# Side-chain swaps in a minibinder for a ribonuclease P protein

The target was the ribonuclease P protein component from Bacteria division WOR-3.

Target sequence: MVVRDLKKGNKREYSLPKSERLRGKREIDTLFSTGKRFRSGKILFIYLPATEQRAGFFASRKVGGAAKRNRVKRILREAYRMNKTIFKGLRIIFLAQENIEFKEAVEAIKSFPEGR

Starting minibinder: NDGLEDAERYKADIEDMLGFVLSMIEKLSGQPFFQKFLADFLAENPDAKAALETGEYTPEVVGALFQMIIDFIGEDDERQRAEAAQ

Backbone model:
């Protein structure tokens, strides 16, 4: 179990700053509609060049129920947070269609092609 | 105050999610694979079908439609990958 702070502090423990999150409907819509795709391990990456690096994390129902999907999204976010330099200059979506563990997510992320 | 701010953020997130969903449905509506996927989903989700017909959405329906779009993106990618392997 990972416990640093209780209730109020934990919301920010594994989160990205707001400026680094994909949030707007147009931004997400554009990525899903026209983004480049790369597949590594259990992750589908959908991305576009951008001046500001931003990321979003999604899990399909093939992963399982809501609790499992939320856990997978947290795993993807933490693996991204620890490896952000790989995605410099990109707006990127991470989509998992299978249950994934942290080590698998890091391995998939490290296979993402640099220099896009 | 934390509860009020969270409630307002929750409402804003739902409205953004709905905007995304409706935009994606419009953009994907010309694709036969999406038309079938959506029809199957609506057959199993009468509240979502009703919402699309009336324009009145609940947070639960918006969430279900959002997840349907995510599922479609994944399924469509797997389909394309399988076809490329033949």
């Amino acid at each position: 179990m990972v416990v640093r702070d209780l209730k109020k502090g934990n919301k920010r423990e594994y989160s990205l700053p707001k400026s680094e999150r994909l949030r707007g409907k147009r931004e997400i819509d554009t990525l899903f509609s026209t983004g480049k795709r790369f597949r590594s391990g259990k992750i589908l990456f959908i991305y576009l060049p951008a001046t500001e690096q931003r990321a979003g994390f999604f899990a399909s129902r093939k992963v399982g129920g809501a609790a499992k999907r939320n856990r997978v999204k947290r795993i993807l976010r933490e693996a991204y947070r620890m490896n952000k330099t790989i995605f410099k200059g990109l707006r990127i979506i991470f989509l998992a269609q299978e249950n994934i563990e942290f080590k698998e997510a890091v391995e998939a992320i490290k296979s993402f092609p640099e220099g896009r | 105050n934390d509860g009020l701010e969270d409630a307002e953020r929750y409402k804003a997130d739902i409205e953004d999610m709905l905007g995304f969903v409706l935009s994606m449905i419009e953009k994907l509506s010309g694709q036969p694979f999406f038309q079938k996927f959506l029809a199957d989903f609506l057959a199993e989700n009468p509240d979502a079908k009703a919402a699309l017909e009336t324009g009145e959405y609940t947070p639960e329906v918006v969430g279900a439609l959002f997840q349907m779009i995510i599922d479609f993106i994944g399924e469509d990618d797997e389909r394309q990958r399988a076809e490329a392997a033949q």

All structures and binding effects came from computational assessment of predicted interfaces, not from measurement.

## E78L

The E78L variant showed improved predicted binding and became the incumbent. Binder Glu78, in helix 5, had formed a salt bridge with target Lys62. In the repositioned binder, Leu78 lay against target Arg39, whose aliphatic stem probably suited a nonpolar neighbor.

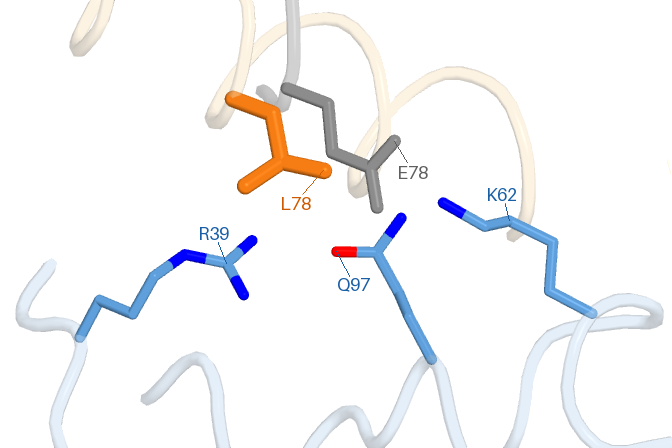
E78L near target Arg39, Lys62 and Gln97, with the old side chain gray, the new one orange and target residues blue. Only one of the repeated predictions is pictured each time, with dashes for its possible hydrogen bonds; only those that persist from model to model count as bonds in the text.

## E75L

With E75L, the modelled complex weakened sharply. Glu75, also in binder helix 5, had made a salt bridge with target Lys62 and a hydrogen bond to target Gln97. Leucine can form neither, which may explain why the variant could not be placed reliably.

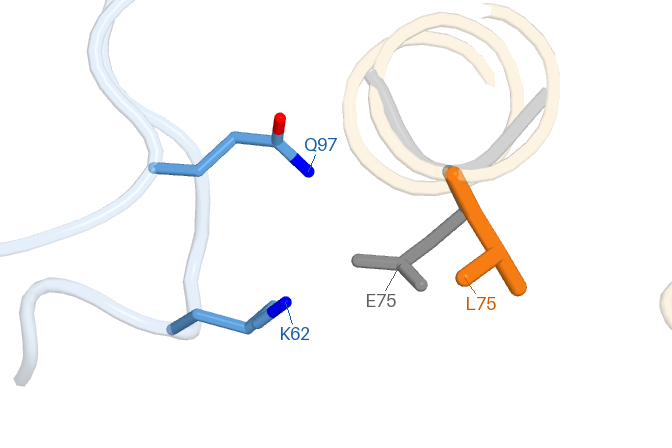
E75L overlaid on the incumbent's pose, beside target Lys62 and Gln97.

## R9E

Built from the incumbent, R9E was predicted to be the stronger binder and was retained. Arg9, in binder helix 1, had no persistent target contact, and Glu9 only grazed target Arg21 in an altered pose. Charge complementarity with this basic surface was a plausible cause.

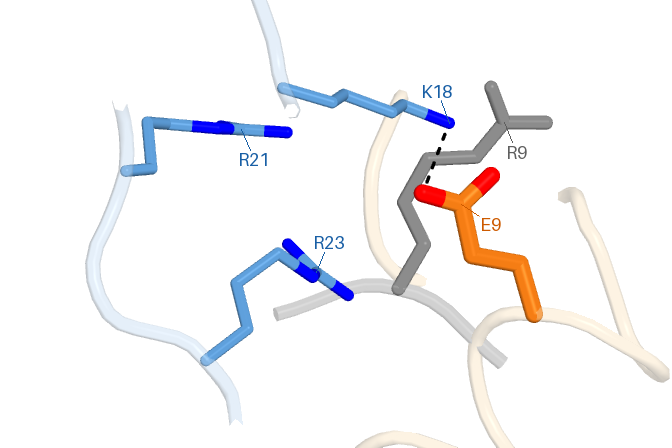
R9E near target Lys18, Arg21 and Arg23, with the previous binder overlaid on the new pose.

## I73L

The I73L variant showed reduced predicted binding. Isoleucine and leucine at this helix 5 position both rested against target Phe32, so the contacts did not explain the loss. Isoleucine's branching may simply have fitted better.

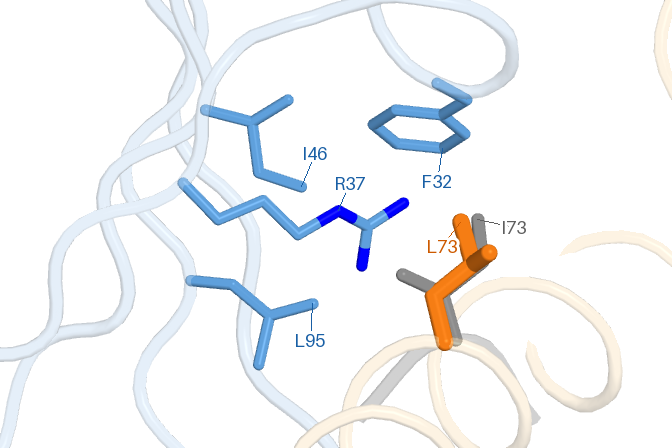
I73L among target Phe32, Arg37, Ile46 and Leu95.

## E75S

Owing to E75S, the computed complex weakened greatly. The short, neutral serine only brushed target Lys62, giving up glutamate's salt bridge and its hydrogen bond to target Gln97. Binder Asp71 and Leu78 also lost their packing against target Ser60 and Arg39, respectively.

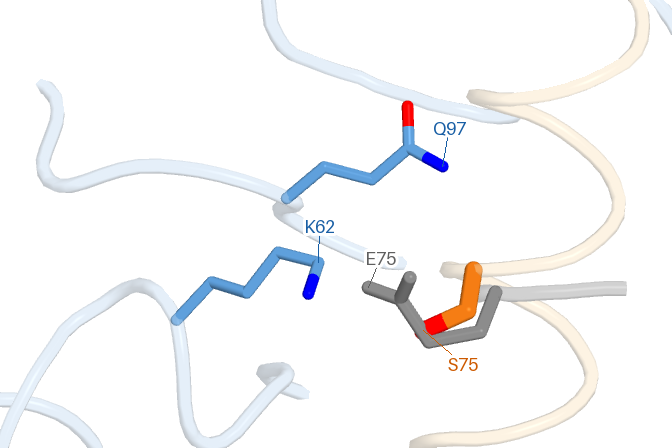
E75S beside target Lys62 and Gln97.

## I70L/E75V

The I70L/E75V variant was predicted to bind far more weakly than the incumbent, and its placement was uncertain. In helix 5, Ile70 had nestled against target Phe32 and Phe58, while Glu75 had engaged target Lys62 and Gln97. Losing the glutamate could have been enough, leaving the effect of I70L unknown.

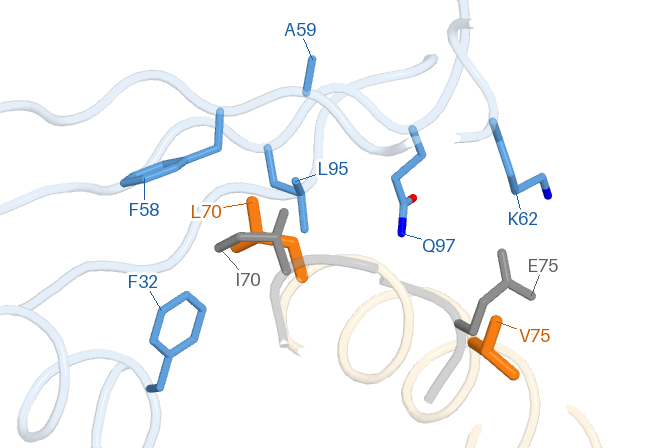
I70L/E75V with target Phe32, Phe58, Ala59, Lys62, Leu95 and Gln97.

## E75Q

The E75Q variant showed greatly reduced predicted binding, with no dependable docking arrangement. Glutamine retains glutamate's length and can hydrogen bond, but is neutral. This pointed to a need for negative charge opposite target Lys62.

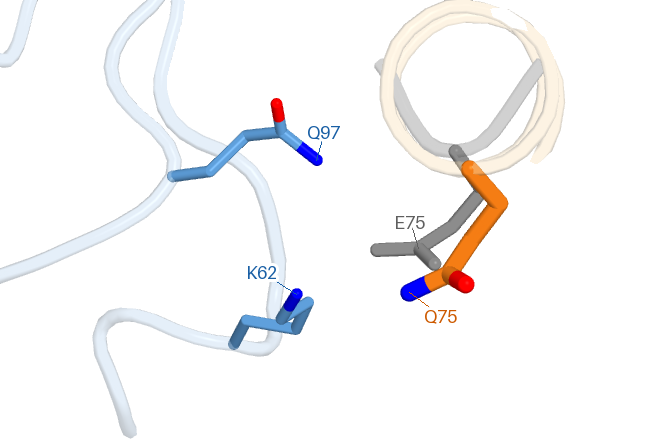
E75Q overlaid on the incumbent's pose, near target Lys62 and Gln97.

## D13R/E75D

With D13R/E75D, the modelled complex weakened severely and had no well-defined geometry. D13R reversed the charge of a binder loop residue that had paired with target Arg23. E75D shortened the acid reaching toward target Lys62 and Gln97. Either swap could have been responsible.

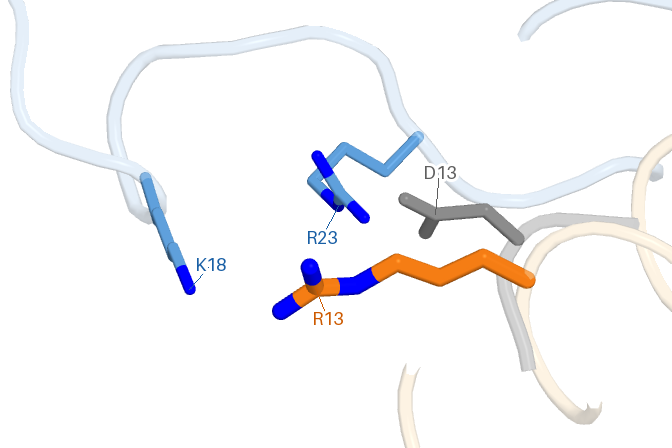
D13R overlaid on the incumbent's pose, near target Lys18 and Arg23.

## A12M/D16E

The A12M/D16E variant was the stronger binder by prediction and replaced the incumbent. In the binder loop, Met12 reached target Ile28, where alanine had made no lasting contact. In helix 2, Asp16 had skimmed target Arg23, Gly24 and Lys25, whereas Glu16 lay against target Arg21.

The binder also moved, bringing its Leu4 against target Phe57, Arg77 and Tyr80. The longer side chains may have improved packing, but their contributions were not separated.

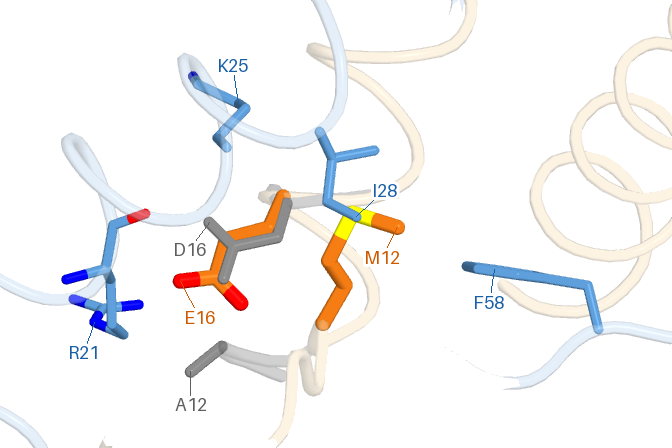
A12M/D16E near target Arg21, Lys25, Ile28 and Phe58, with the previous binder overlaid on the new pose.

## M12V/E75R

The M12V/E75R variant showed much poorer predicted binding and could not be docked with confidence. Valine shortened the loop side chain that had met target Ile28, while arginine put positive charge opposite target Lys62. Earlier Glu75 swaps suggested that the charge reversal alone could account for this.

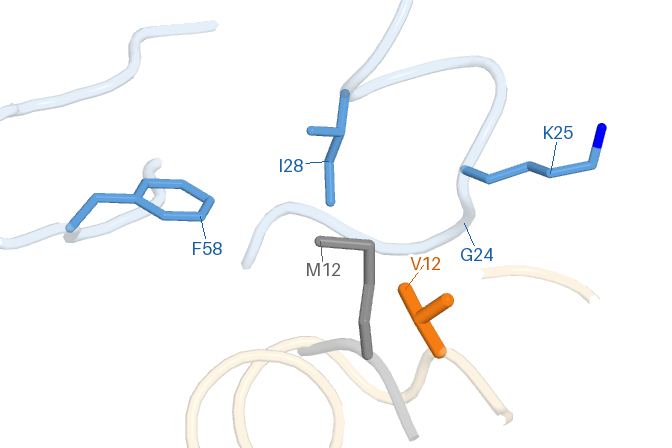
M12V near target Gly24, Lys25, Ile28 and Phe58.

## D6G

Owing to D6G, the predicted complex weakened. Asp6, in binder helix 1, had leaned on target Leu16, whereas glycine made no stable contact and may have loosened the helix. As the binder moved, its Met12 gained target Lys25, but its Leu4 left target Phe57 and Tyr80, and its Ala7 lost a backbone hydrogen bond to target Arg54.

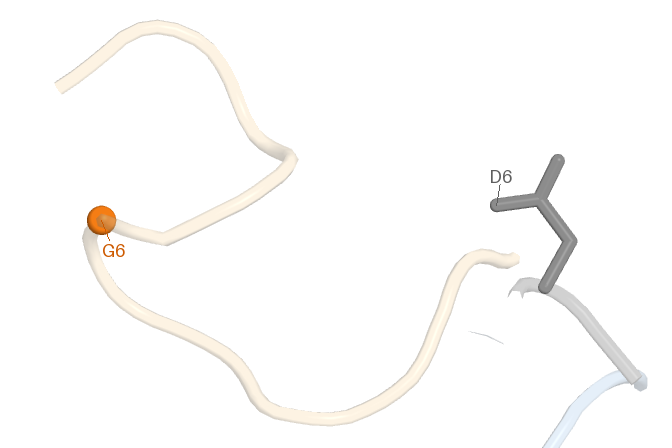
D6G, with the previous binder overlaid on the new pose and no target residue close enough to draw.

## G74F

Relative to the incumbent, G74F was computed to be the weaker binder. The backbone of Gly74, in helix 5, had hydrogen bonded to target Gln97, and the phenyl ring pressed against that residue instead. Binder Glu9 gained a backbone hydrogen bond to target Arg54, but binder Glu16, Ile73 and Leu78 lost packing against target Arg21, Leu95 and Arg39, respectively. The ring probably obstructed close approach.

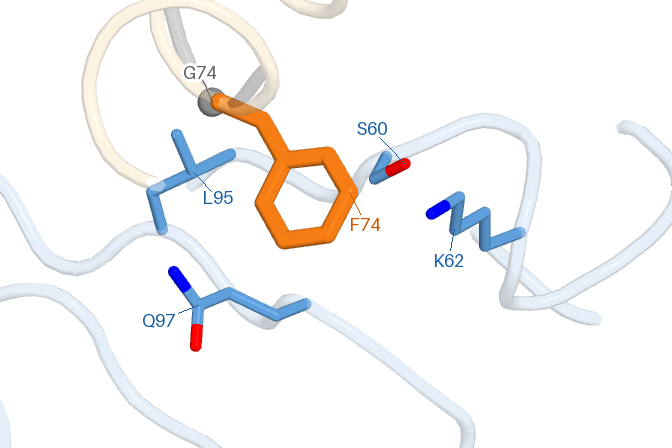
G74F among target Ser60, Lys62, Leu95 and Gln97.

## R81W

The R81W variant showed reduced predicted binding. Tryptophan preserved helix 5 packing against target Arg39 and removed a like-charge pairing, so local contacts did not explain the result. The binder shifted, its Asp2 gaining salt bridges to target Arg69 and Lys73 while its Leu4 left target Phe57, Arg77 and Tyr80.

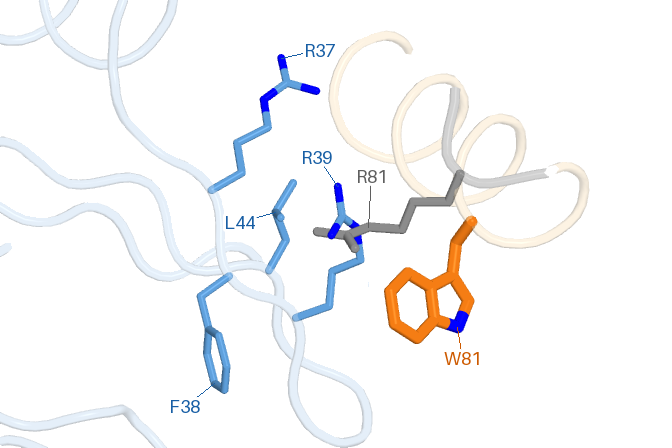
R81W near target Arg37, Phe38, Arg39 and Leu44.

## K11G/E56Q

With K11G/E56Q, the modelled complex strengthened, and both swaps were carried forward. In the binder loop, Lys11 had made a backbone hydrogen bond to target Arg12, whereas Gly11 lightly touched target Arg23 and Gly24. Binder position 56, in another loop, had no consistent contact before or after.

In the new pose, binder Glu9 formed a salt bridge with target Lys73, and binder Tyr10 hydrogen bonded to the backbones of target Gly24 and Phe57. Binder Leu4 lost its packing. Glycine's flexibility may have permitted this rearrangement, although neither swap was tested alone.

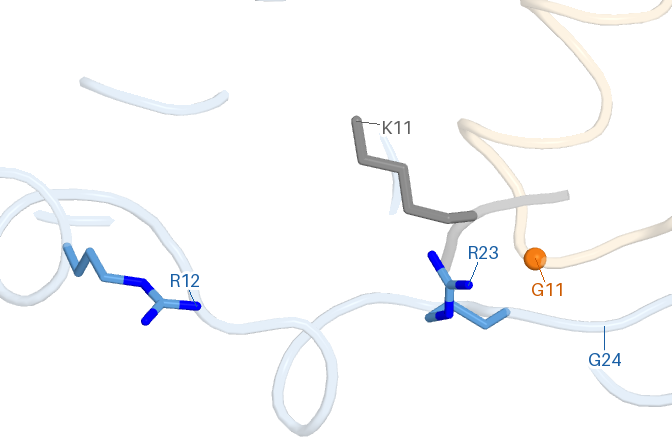
K11G near target Arg12, Arg23 and Gly24.

## M12A/D71E

The M12A/D71E variant was predicted to be by far the weaker binder. Alanine gave up methionine's packing against target Gly24, Lys25 and Ile28. In helix 5, Glu71 kept aspartate's contacts with target Ser60 and Arg61 and added a hydrogen bond to Ser60.

Binder Glu9 and Tyr10 lost their bonds to target Lys73, and binder Gln67 its packing against target Arg69, although binder Asp2 picked up both target residues. The lost methionine was a plausible cause, but D71E could not be excluded.

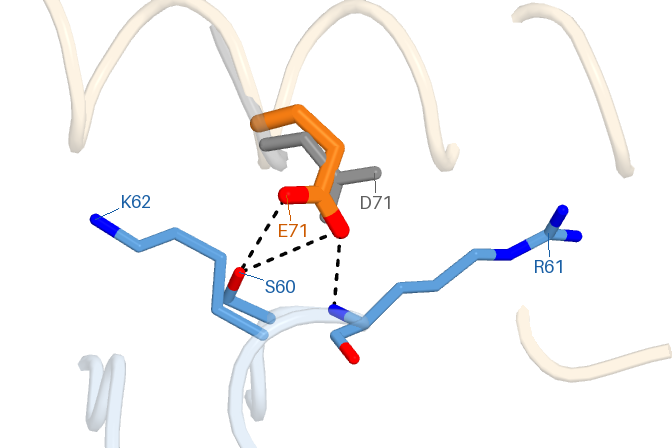
D71E beside target Ser60, Arg61 and Lys62.

## E15A/G19E

The E15A/G19E variant showed essentially unchanged predicted binding and was not retained. In binder helix 2, position 15 had no regular target contact with either residue. Glu19 formed a salt bridge with target Lys25, which glycine had scarcely reached, and binder Glu8 and Glu9 gained backbone hydrogen bonds to target Arg23. These additions brought no evident net benefit.

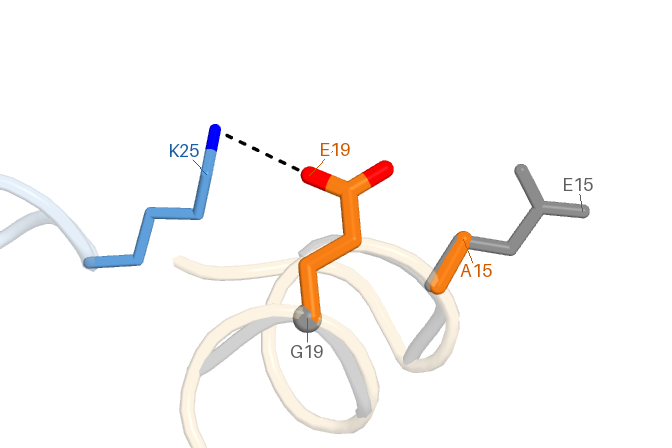
E15A/G19E near target Lys25.

## M12S

Owing to M12S, the computed complex weakened. Methionine had spanned target Gly24, Lys25 and Ile28, whereas serine only grazed Gly24. Binder Glu9 and Tyr10 again lost their bonds to target Lys73, while binder Asp2 and Glu5 found contacts around target Arg69 and Asn70. This isolated swap suggested that a long nonpolar side chain anchored the loop.

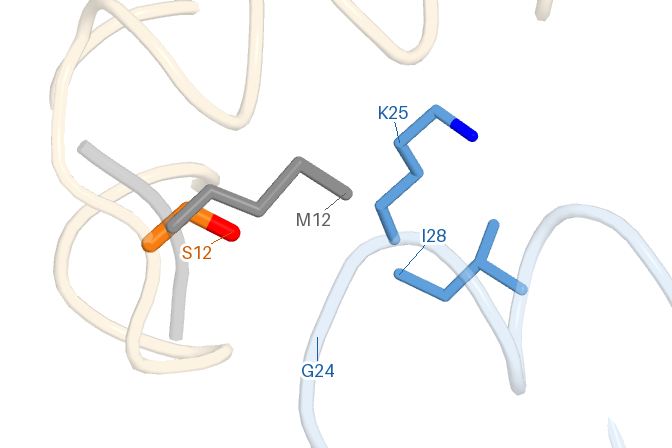
M12S near target Gly24, Lys25 and Ile28.

## K36R

Built from the incumbent, K36R was predicted to be neither stronger nor weaker and was not kept. The swap conserved charge in binder helix 3, where neither side chain steadily engaged the target.

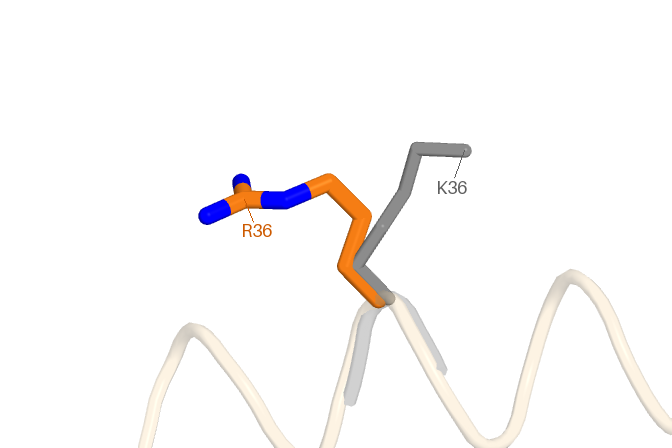
K36R, with no target residue close enough to draw.

## Final design and target preferences

The best design carried R9E/K11G/A12M/D16E/E56Q/E78L. It had a confidently modelled interface and was predicted to bind far better than the starting minibinder.

Final sequence: NDGLEDAEEYGMDIEEMLGFVLSMIEKLSGQPFFQKFLADFLAENPDAKAALETGQYTPEVVGALFQMIIDFIGEDDLRQRAEAAQ

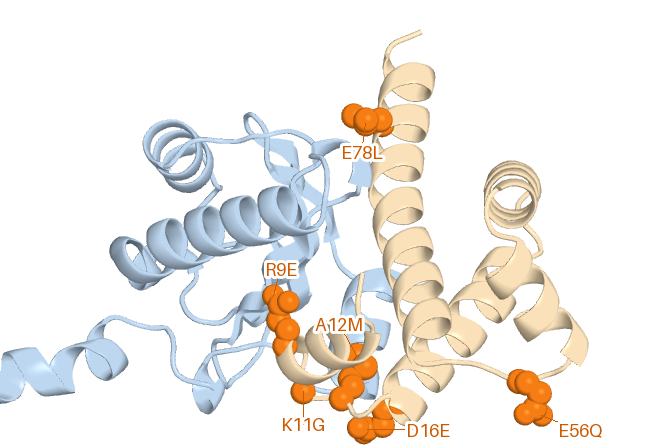
The final complex, with the target pale blue, the binder pale orange and side chains differing from the start as orange spheres.

The predictions favored a nonpolar center bordered by acidic side chains. Binder Tyr10, Met12, Phe20, Phe66, Ile70 and Ile73 covered target Ile28, Phe32, Phe58 and Leu95. Long, nonpolar methionine was preferred at binder position 12, isoleucine over leucine at 73, and leucine at 78 against target Arg39.

At the border, binder Glu75 was the clearest preference, since every variant lacking this partner of target Lys62 and Gln97 fared far worse in prediction. An acid was also favored at binder position 9, ultimately opposite target Lys73. Binder Gln67 and Asp71 hydrogen bonded to the backbones of target Ala59 and Arg61, and binder Asp77 paired with target Arg37 and Arg39, though these were not probed individually.

The predictions favored keeping binder Gly74, Asp6 and Arg81, and avoiding replacements for Glu75, small residues at position 12, and bulky aromatics at 74 or 81.